Side-chain replacements in an antibody Fv modelled against an Mrr domain protein

The target was a type IV restriction endonuclease Mrr domain-containing protein, or possibly one domain of it: MTDETNSFQRIGSESNSKVGKNFELNAQKFFKSIGIHLALNLKVPVGVTSEKKDHAFDLGNEQEKIIVECKSHKWTTGGNVPSAKLTVWNEAMYYFLVAPDNFRKIMFVLKDTNEKTTETLAEYYFRRYSHLIPSNVEFWEYNESLDYAQRIR

The starting antibody Fv was: VH: QVQLVQSGAEVKKPGASVKVSCKASGYTFTNYLIHWVRQAPGQRLEWMGWIFLGSKTTRYSQKFQDRVTITRDTSTTTAYMELSSLRSEDTAVYYCALNSIFEVDFSAFIWGQGTMVTVSS VL: DIVMTQSPDSLAVSLGERATINCKSSQSLSRPYIIPEQGAWYQQKPGQPPNLLIYWLSKRASGVPDRFSGSGSGTDFTLTISSLQAEDVAVYYCHQSLDDPITFGGGTKVEIK

Predicted complex (target, then binder):
Amino acid sequence: MTDETNSFQRIGSESNSKVGKNFELNAQKFFKSIGIHLALNLKVPVGVTSEKKDHAFDLGNEQEKIIVECKSHKWTTGGNVPSAKLTVWNEAMYYFLVAPDNFRKIMFVLKDTNEKTTETLAEYYFRRYSHLIPSNVEFWEYNESLDYAQRIR
Amino acid sequence: QVQLVQSGAEVKKPGASVKVSCKASGYTFTNYLIHWVRQAPGQRLEWMGWIFLGSKTTRYSQKFQDRVTITRDTSTTTAYMELSSLRSEDTAVYYCALNSIFEVDFSAFIWGQGTMVTVSS
Amino acid sequence: DIVMTQSPDSLAVSLGERATINCKSSQSLSRPYIIPEQGAWYQQKPGQPPNLLIYWLSKRASGVPDRFSGSGSGTDFTLTISSLQAEDVAVYYCHQSLDDPITFGGGTKVEIK
Repeated sequence: MTDETNSFQRIGSESNSKVGKNFELNAQKFFKSIGIHLALNLKVPVGVTSEKKDHAFDLGNEQEKIIVECKSHKWTTGGNVPSAKLTVWNEAMYYFLVAPDNFRKIMFVLKDTNEKTTETLAEYYFRRYSHLIPSNVEFWEYNESLDYAQRIR
Repeated sequence: QVQLVQSGAEVKKPGASVKVSCKASGYTFTNYLIHWVRQAPGQRLEWMGWIFLGSKTTRYSQKFQDRVTITRDTSTTTAYMELSSLRSEDTAVYYCALNSIFEVDFSAFIWGQGTMVTVSS
Repeated sequence: DIVMTQSPDSLAVSLGERATINCKSSQSLSRPYIIPEQGAWYQQKPGQPPNLLIYWLSKRASGVPDRFSGSGSGTDFTLTISSLQAEDVAVYYCHQSLDDPITFGGGTKVEIK
């Protein structure tokens, strides 16, 4: 049973928010280590029509035109698919799709390997949802035990 | 164009340590993994470990993790491999090799010229 | 650990004839839907470091003569020298870079018959 994926309950949100914020800081530190300087919470006007509204990307650089979404999701306990968590990845893909084309678009995800299948969560996402990924979105997979990331797409 | 230049040949006695340097020239030094790979005479290539030049994160082969230390110095664009408690079977050519973290092509290693280390009493 | 098994250990081929070297990995070298096969073929001449011939186990590196080709997928890979030249006398290695520890085949010594 995993209700964390359905939870609009904010009871655990401080704990989940702290985990997510630490991952964004890890991403920021990693990109800085390779010469890419990103600020937290970059707001960019987005939309499918002439009406634009700000969306706050987890990291970005307005001058260099870089926006980053960070996802620290893992397989569920027992190695099952975190389906509701992956809908959040689809949401990020949509915001990348409607963001200006002159931005470099980076999806920064935790490398989490399924103990049973050896498939990472990103590999699963590509197998199931590759048709939802805009062609200009980069994926970077972060190995937190080694404190570095590699671009996988 | 990235080039790797290694320090010269060394002769050591059993029980000593050796420190081999690998100077990189070209692109931004912090964007690469540096691997250390050795080859004993007539033997296959054997991976010893790597360092991520951006953050100093290291990974070591289980065989060598108790005796090898890999470090780097960004100001001189140089990586180092130190192997301690040398034995005669550590006689080999020691290579540094790199690959980029920016591309999905992790298979294309660029190699230094090698450093012969001879361990003899 | 991903084991790379290379065959044959040595190979004698007449000038102008085809040389074929096989490499088998203990698991697939691709991450499906993400990246191509993560491996390479290297040529090593005496007293020299390995020199990249083929990356992604199929693509010739810059400056490599077109008589060298790589093929295969999954766990079975082949390096082919379509018309052996005198300068091709060397030891050839396959290598995987998918997962740590990075591993190499045992090598194939190619000689002129």

The site combined helical target residues, including Phe30, Ile34, Glu123, Phe126, Arg127 and Leu146, with strands bearing Arg104, Trp140 and Asp147 to Arg153. The heavy-chain CDR loops lay mainly over the nonpolar surface around target Ile34 and Tyr148, while CDR-L1 met the helix carrying target Glu123. Numbering is sequential along each chain and follows no antibody scheme. All structures and binding effects described here were computed, and none was measured. Each mutant was built from and compared with the reference, meaning the best design up to that point.

1. Heavy-chain p.Asn31Ala shortened a CDR-H1 residue that only grazed target Ile34. The mutant was superior by the score and became the reference. The alanine rested against Ile34, and heavy-chain Leu33, Ile101 and Phe102 gained contacts with target Tyr148, Trp140 and Ile36, respectively. A methyl group probably suited this nonpolar patch better than an amide.

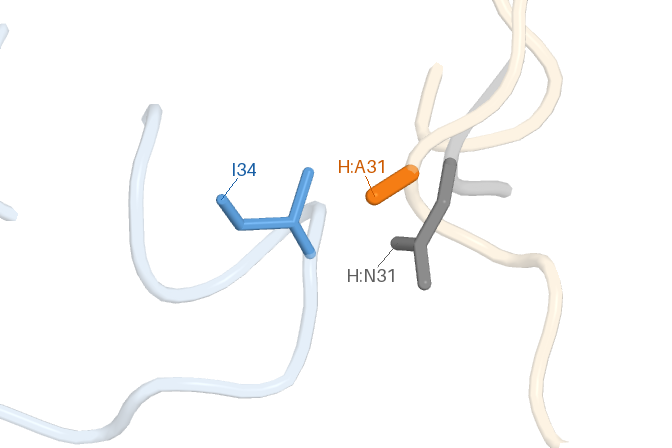
Heavy-chain p.Asn31Ala beside target Ile34, with the old side chain gray, the new one orange and the target blue. Here and below, any dashes link polar atoms that lie close in one sampled model; the text counts only contacts that most of the models share.

2. Heavy-chain p.Trp50Val removed a CDR-H2 indole lying against target Leu146 and Tyr148. By the model, this mutant was far less likely to bind. No reliable complex emerged, plausibly because valine could not span the surface that the ring had covered.

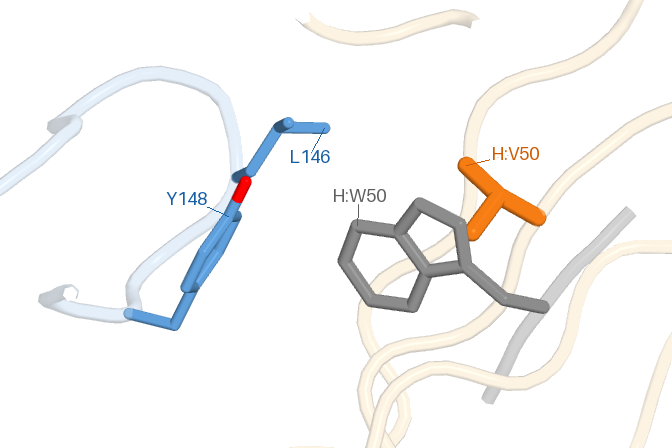
Heavy-chain p.Trp50Val with target Leu146 and Tyr148.

3. Heavy-chain p.Gly54Arg and p.Arg59Tyr were combined with light-chain p.Arg31Phe and p.Ile34Met. The heavy-chain glycine had brushed target Ser33, and the arginine had met Leu146. Light-chain Arg31 had hydrogen-bonded to target Thr120 and formed salt bridges with Glu123 and Glu141, while light-chain Ile34 touched target Glu123, Phe126 and Ile152. The mutant was far inferior by the score and could not be placed with confidence. Lost charge pairing may have contributed, but was not tested alone.

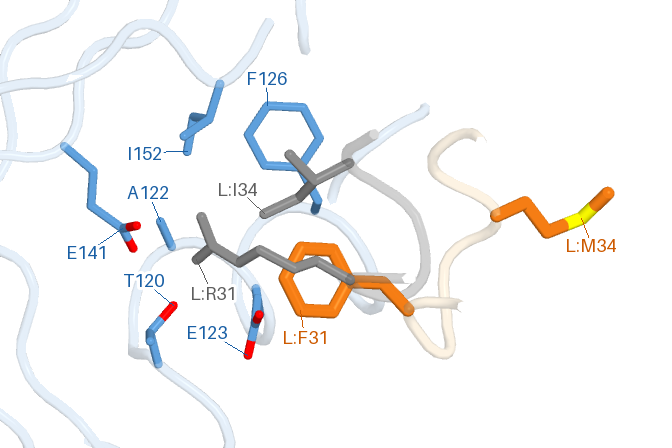
Light-chain p.Ile34Met and p.Arg31Phe, overlaid on the earlier pose, near target Thr120, Glu123, Phe126 and Glu141.

4. This mutant carried heavy-chain p.Thr30Val, p.Thr57Gln and p.Arg59Asn with light-chain p.Ile35Val. Heavy-chain Thr30 had skimmed target Ser33 to Gly35, and Thr57 and Arg59 had touched target Leu146, the threonine also hydrogen-bonding to its backbone. The light-chain isoleucine had contacted target Ile152. The model judged binding less likely. Heavy-chain Gln57 and Asn59 still reached Leu146, but the hydrogen bond vanished, the light-chain valine scarcely reached Ile152, and heavy-chain Leu33 left target Tyr148. These small losses may have added up.

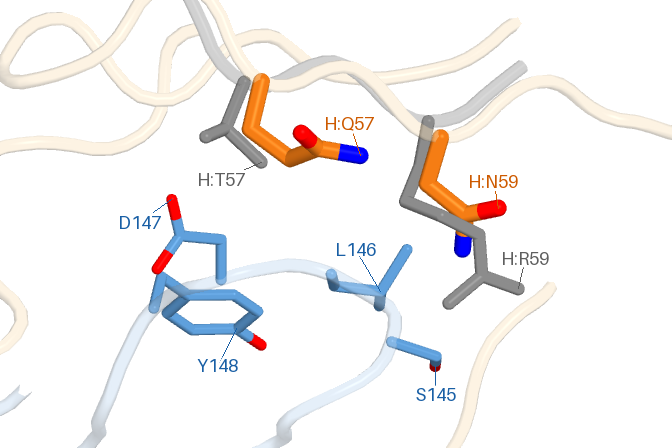
Heavy-chain p.Thr57Gln and p.Arg59Asn along target Ser145 to Tyr148.

5. Heavy-chain p.Thr30Ile and p.Ile101Tyr accompanied light-chain p.Ile34Gln. The threonine had bordered target Ser33 to Gly35, and the light-chain isoleucine had met target Glu123, Phe126 and Ile152. Ile101, in CDR-H3, had nestled among target Phe30, Trp140 and Tyr148, its backbone hydrogen-bonded to that of Arg151. By the score the result was far inferior, and it lacked a dependable pose. Tyrosine may have crowded the aromatic cluster, although the other replacements could share responsibility.

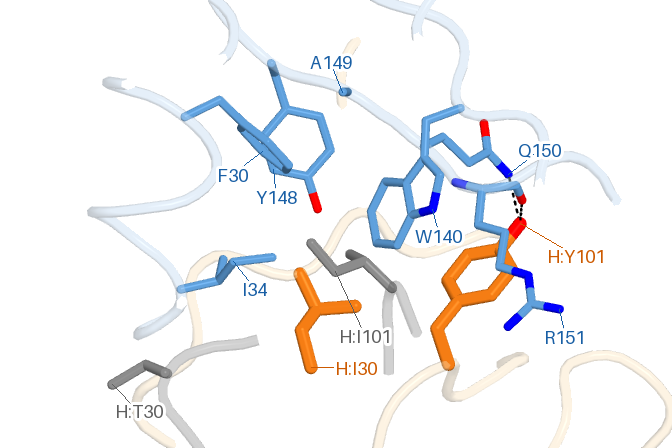
Heavy-chain p.Ile101Tyr and p.Thr30Ile with target Phe30, Ile34, Trp140 and Tyr148.

6. Light-chain p.Asp99Ser removed a CDR-L3 charge that had no persistent target contact. The mutant was about as likely to bind, by the model, and the reference was kept. Serine likewise found no partner, which probably explained the indifference, although heavy-chain Arg59 lost contact with target Leu146.

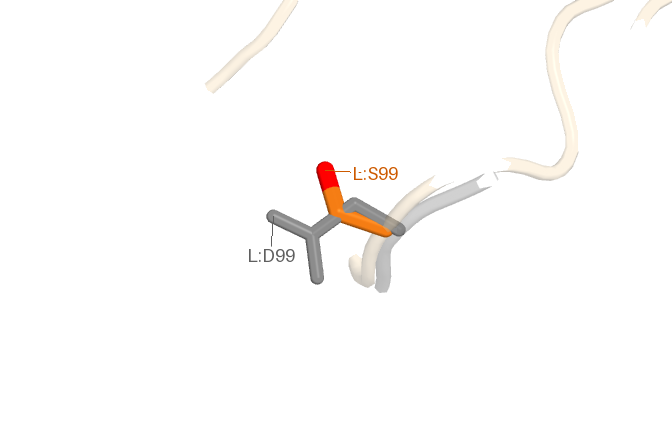
Light-chain p.Asp99Ser, with no target residue near enough to draw.

7. Heavy-chain p.Leu33Asp and p.Phe52Met were joined by light-chain p.Arg31Lys and p.Ile35Met. Both heavy-chain residues had touched target Tyr148, the phenylalanine also meeting Phe30 and Ile34. The light-chain arginine had paired with target Glu123 and Glu141, and the isoleucine had lain against Ile152. The combination proved far inferior by the score, with no trustworthy arrangement of the complex. Burying an aspartate beside Tyr148 was one possible cause among several.

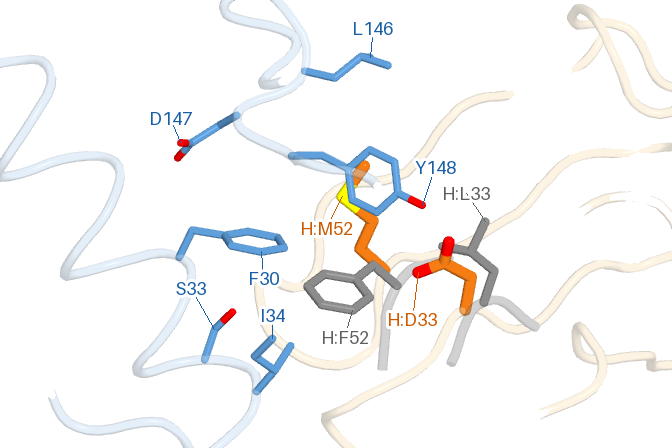
Heavy-chain p.Phe52Met and p.Leu33Asp, overlaid on the earlier pose, near target Phe30, Ile34 and Tyr148.

8. Heavy-chain p.Thr30Ile alone enlarged the residue skimming target Ser33 to Gly35. Binding was less likely, by the model. The isoleucine held no lasting contact, although heavy-chain Ile101 gained packing and a backbone hydrogen bond with target Gln150. Like valine in mutant 4, a branched hydrocarbon seemed unable to settle at this edge.

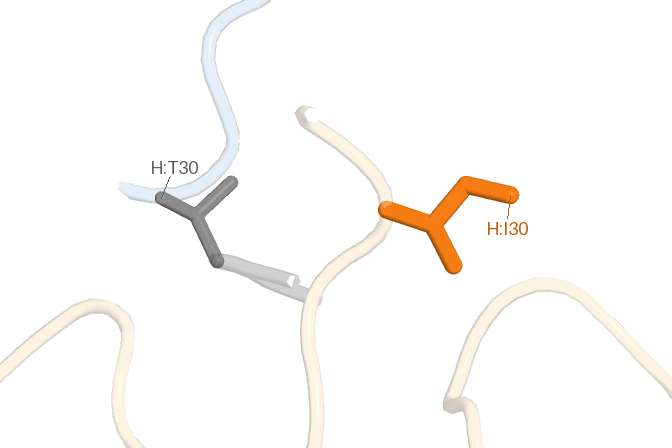
Heavy-chain p.Thr30Ile, with the old binder overlaid on the new pose and no target residue within drawing range.

9. Heavy-chain p.Phe106Ile came with light-chain p.Pro32Val, p.Tyr33Ser and p.Gln38Glu. The phenylalanine had covered target Gln150 and the tyrosine Phe126 and Arg127, whereas the proline and glutamine had no stable partners. The mutant was far inferior by the score. Its placement was uncertain, so contacts could not identify the cause.

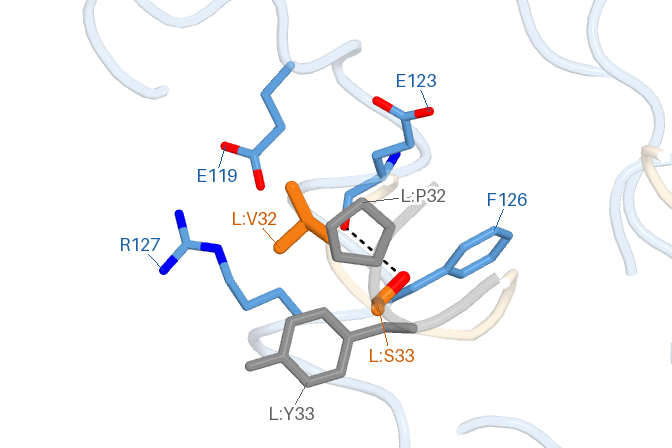
Light-chain p.Tyr33Ser and p.Pro32Val near target Glu123, Phe126 and Arg127.

10. Heavy-chain p.Phe106Pro was made with light-chain p.Arg31Phe and p.Tyr33Ser. On the target, the phenylalanine had engaged Gln150, the arginine Thr120, Glu123 and Glu141, and the tyrosine Phe126 and Arg127. The model found this mutant far less likely to bind and gave no convincing pose. Loss of heavy-chain Phe106, shared with mutant 9, and loss of the salt bridges were both plausible causes.

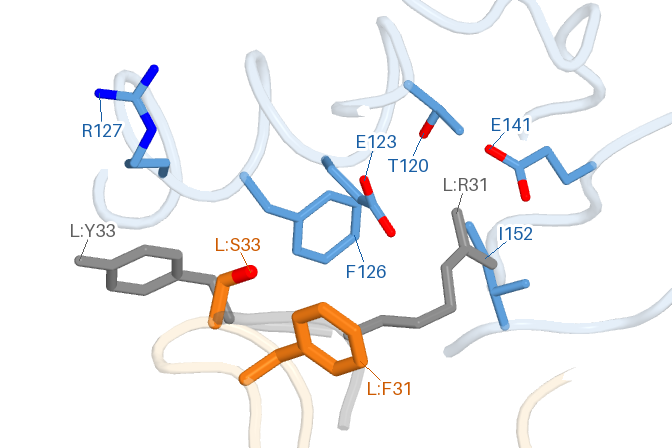
Light-chain p.Arg31Phe and p.Tyr33Ser, overlaid on the earlier pose, near target Glu123, Phe126, Arg127 and Glu141.

11. Heavy-chain p.Phe52Leu, p.Thr57Ala and p.Thr58Ile were combined with light-chain p.Tyr33Ser. The phenylalanine had contacted target Phe30, Ile34 and Tyr148. Heavy-chain Thr57 had hydrogen-bonded to the backbone of target Leu146, which the adjacent threonine grazed, and the tyrosine had covered target Phe126 and Arg127. Superior by the score, this mutant became the reference. Leucine kept the phenylalanine's partners, alanine met target Tyr148, and isoleucine remained marginal. The serine touched Phe126 and hydrogen-bonded to target Glu123. These gains perhaps outweighed the loss of light-chain Arg31 and Ile34 packing against Glu123, and of the backbone bond between heavy-chain Ile101 and target Arg151, but no single replacement could be credited.

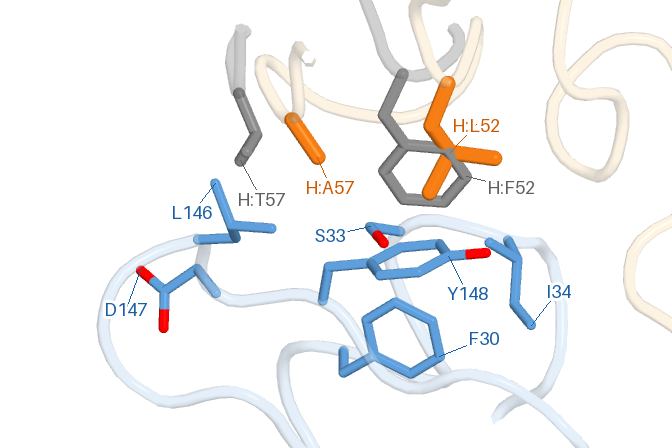
Heavy-chain p.Phe52Leu and p.Thr57Ala with target Phe30, Ile34, Leu146 and Tyr148.

12. Heavy-chain p.Ile101Asn placed an amide where isoleucine had touched target Ile34 and Trp140. By the score it was far inferior. Asparagine lay instead against target Tyr148 and Gln150 and hydrogen-bonded to the backbones of Ala149 and Arg151, while heavy-chain Phe102 lost target Ile34 and Ile36. The new bonds apparently could not repay the lost nonpolar packing.

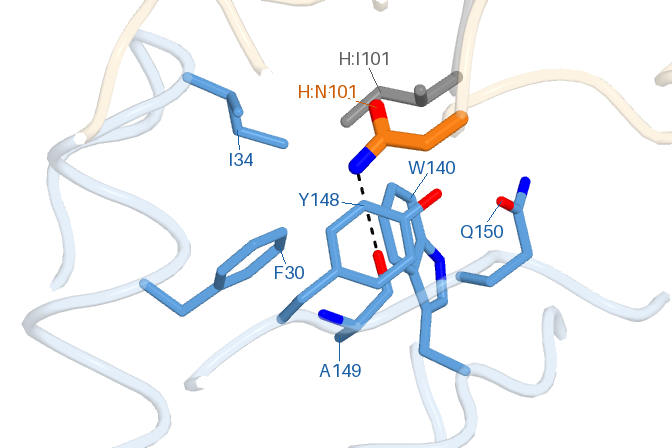
Heavy-chain p.Ile101Asn among target Ile34, Trp140 and Tyr148 to Gln150.

13. Heavy-chain p.Phe102Gln placed an amide where a ring had touched target Ile34, Ile36 and Trp140, at a position with a backbone hydrogen bond to target Arg151. The mutant was more likely to bind, by the model, and became the reference. Glutamine kept the Trp140 and Arg151 interactions and hydrogen-bonded to target Arg104. Heavy-chain Ile101 also recovered target Tyr148 and its own backbone bond with Arg151. Position 102 seemingly lay at a polar boundary, where an acceptor could serve the arginine.

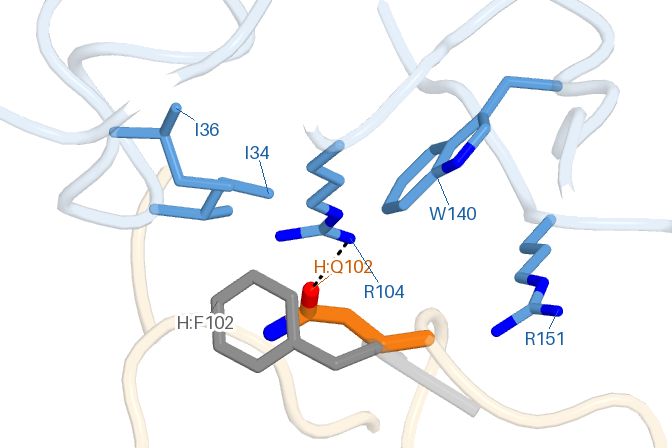
Heavy-chain p.Phe102Gln with target Ile34, Ile36, Arg104, Trp140 and Arg151.

14. Heavy-chain p.Ala31Met, p.Trp50Val, p.Arg59Phe and p.Gln102Trp were made together. On the target, the alanine had touched Ile34, the tryptophan Leu146 and Tyr148, the arginine Leu146, and the glutamine Arg104, Trp140 and Arg151. The mutant was far inferior by the score, and its pose shifted. The methionine added target Ile36, the phenylalanine added Tyr148, and the new tryptophan spread onto target Phe31, Ile34 and Ile36. However, the valine held no contact, and heavy-chain Ile101 lost its backbone bond. Given mutant 2, removing heavy-chain Trp50 may have sufficed to cause the decline.

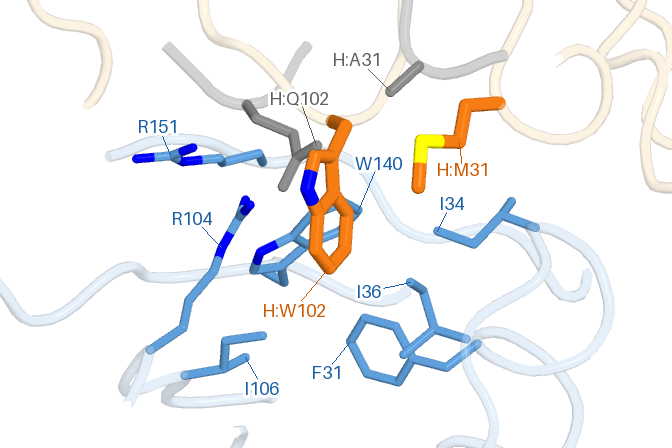
Heavy-chain p.Gln102Trp and p.Ala31Met near target Phe31, Ile34, Ile36, Arg104 and Trp140.

15. Heavy-chain p.Ile101Ala trimmed the side chain lodged among target Phe30, Ile34, Trp140 and Tyr148. By the model, binding became far less likely. Alanine only brushed Ile34 and Trp140, while heavy-chain Thr30 and Leu52 lost target Ile34 and Phe30, respectively. Heavy-chain Gln102 reached Ile34 and heavy-chain Glu103 formed a salt bridge with target Arg151, but an underfilled hydrophobic centre probably cost more.

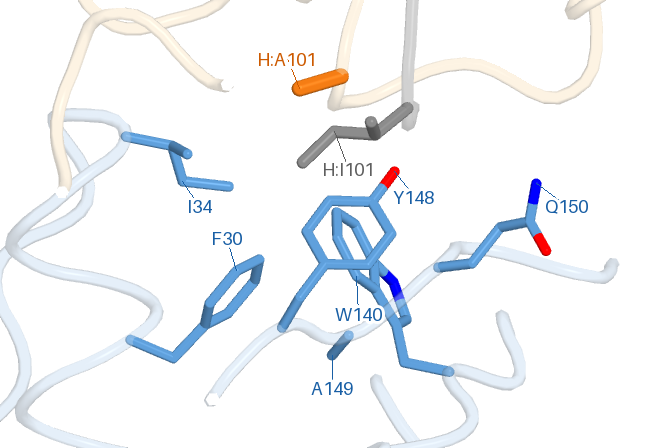
Heavy-chain p.Ile101Ala among target Phe30, Ile34, Trp140 and Tyr148.

16. Heavy-chain p.Thr30Ala and p.Ser55Asn accompanied light-chain p.Pro32Val. In this reference, the threonine touched target Ile34 and hydrogen-bonded to its backbone, the serine grazed target Ser33, and the proline met target Glu123 and Arg127. The mutant was superior by the score and was adopted as the reference. Alanine retained the Ile34 packing, asparagine hydrogen-bonded to the backbone of target Asp147, and valine added target Phe126. Light-chain Ser33 also renewed its hydrogen bond with Glu123. Either chain's gains may have helped, as they were not separated.

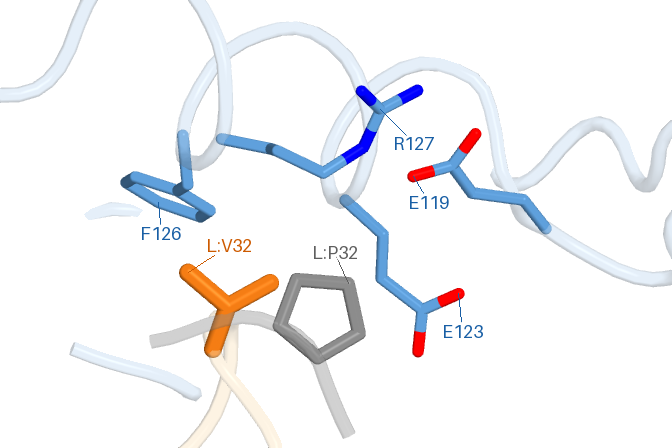
Light-chain p.Pro32Val beside target Glu123, Phe126 and Arg127.

17. Heavy-chain p.Leu52Ala, p.Glu103Leu and p.Val104Met came with light-chain p.Ser33Ala. On the target, the leucine had touched Phe30 and Tyr148, the glutamate had grazed Arg151, the valine had lain along Arg151 to Arg153, and the serine had engaged Glu123 and Phe126. This mutant was far less likely to bind, by the model. Methionine kept the valine's partners, but heavy-chain Ala52 lost Phe30, and heavy-chain Leu103 and light-chain Ala33 had no lasting contacts. Light-chain Ile34 moved from target Ile152 to Phe126 and Ser130. Reduced packing and the missing serine hydroxyl were both credible explanations.

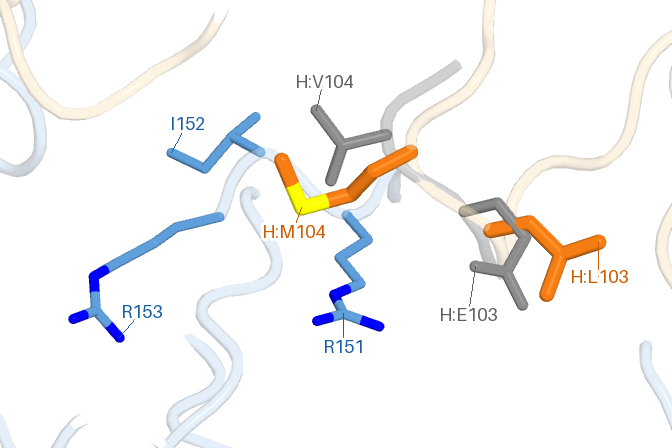
Heavy-chain p.Val104Met and p.Glu103Leu along target Arg151 to Arg153.

The best design overall was mutant 16: VH: QVQLVQSGAEVKKPGASVKVSCKASGYTFAAYLIHWVRQAPGQRLEWMGWILLGNKAIRYSQKFQDRVTITRDTSTTTAYMELSSLRSEDTAVYYCALNSIQEVDFSAFIWGQGTMVTVSS VL: DIVMTQSPDSLAVSLGERATINCKSSQSLSRVSIIPEQGAWYQQKPGQPPNLLIYWLSKRASGVPDRFSGSGSGTDFTLTISSLQAEDVAVYYCHQSLDDPITFGGGTKVEIK

It carried heavy-chain p.Thr30Ala, p.Asn31Ala, p.Phe52Leu, p.Ser55Asn, p.Thr57Ala, p.Thr58Ile and p.Phe102Gln, with light-chain p.Pro32Val and p.Tyr33Ser. It was far superior to the starting Fv by the score, and its interface was predicted with confidence.

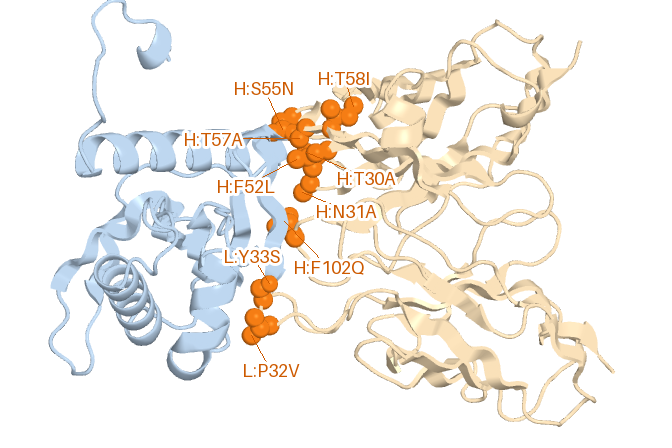
The final complex, with the target pale blue, the binder pale orange and the side chains that differ from the start as orange spheres.

The predictions favored a well-filled nonpolar centre. The clearest requirements were heavy-chain Trp50, a large aromatic against target Tyr148, and heavy-chain Ile101, a branched hydrocarbon among target Phe30, Ile34, Trp140 and Tyr148. Single replacements also supported a small heavy-chain Ala31 against target Ile34 and a polar heavy-chain Gln102 facing target Arg104.

On the weaker evidence of combined replacements, the predictions favored nonpolar heavy-chain Leu33, Leu52, Val104 and Phe106 around that centre, with heavy-chain Asn55 bonding to the target backbone. At target Glu123 and Phe126, they favored the charge of light-chain Arg31, the hydrocarbon of Val32 and the hydroxyl of Ser33. They argued against shrinking heavy-chain positions 50 or 101, making 101 polar, or placing a branched hydrocarbon at heavy-chain position 30. New hydrogen bonds accompanied better predicted binding only where the central packing survived.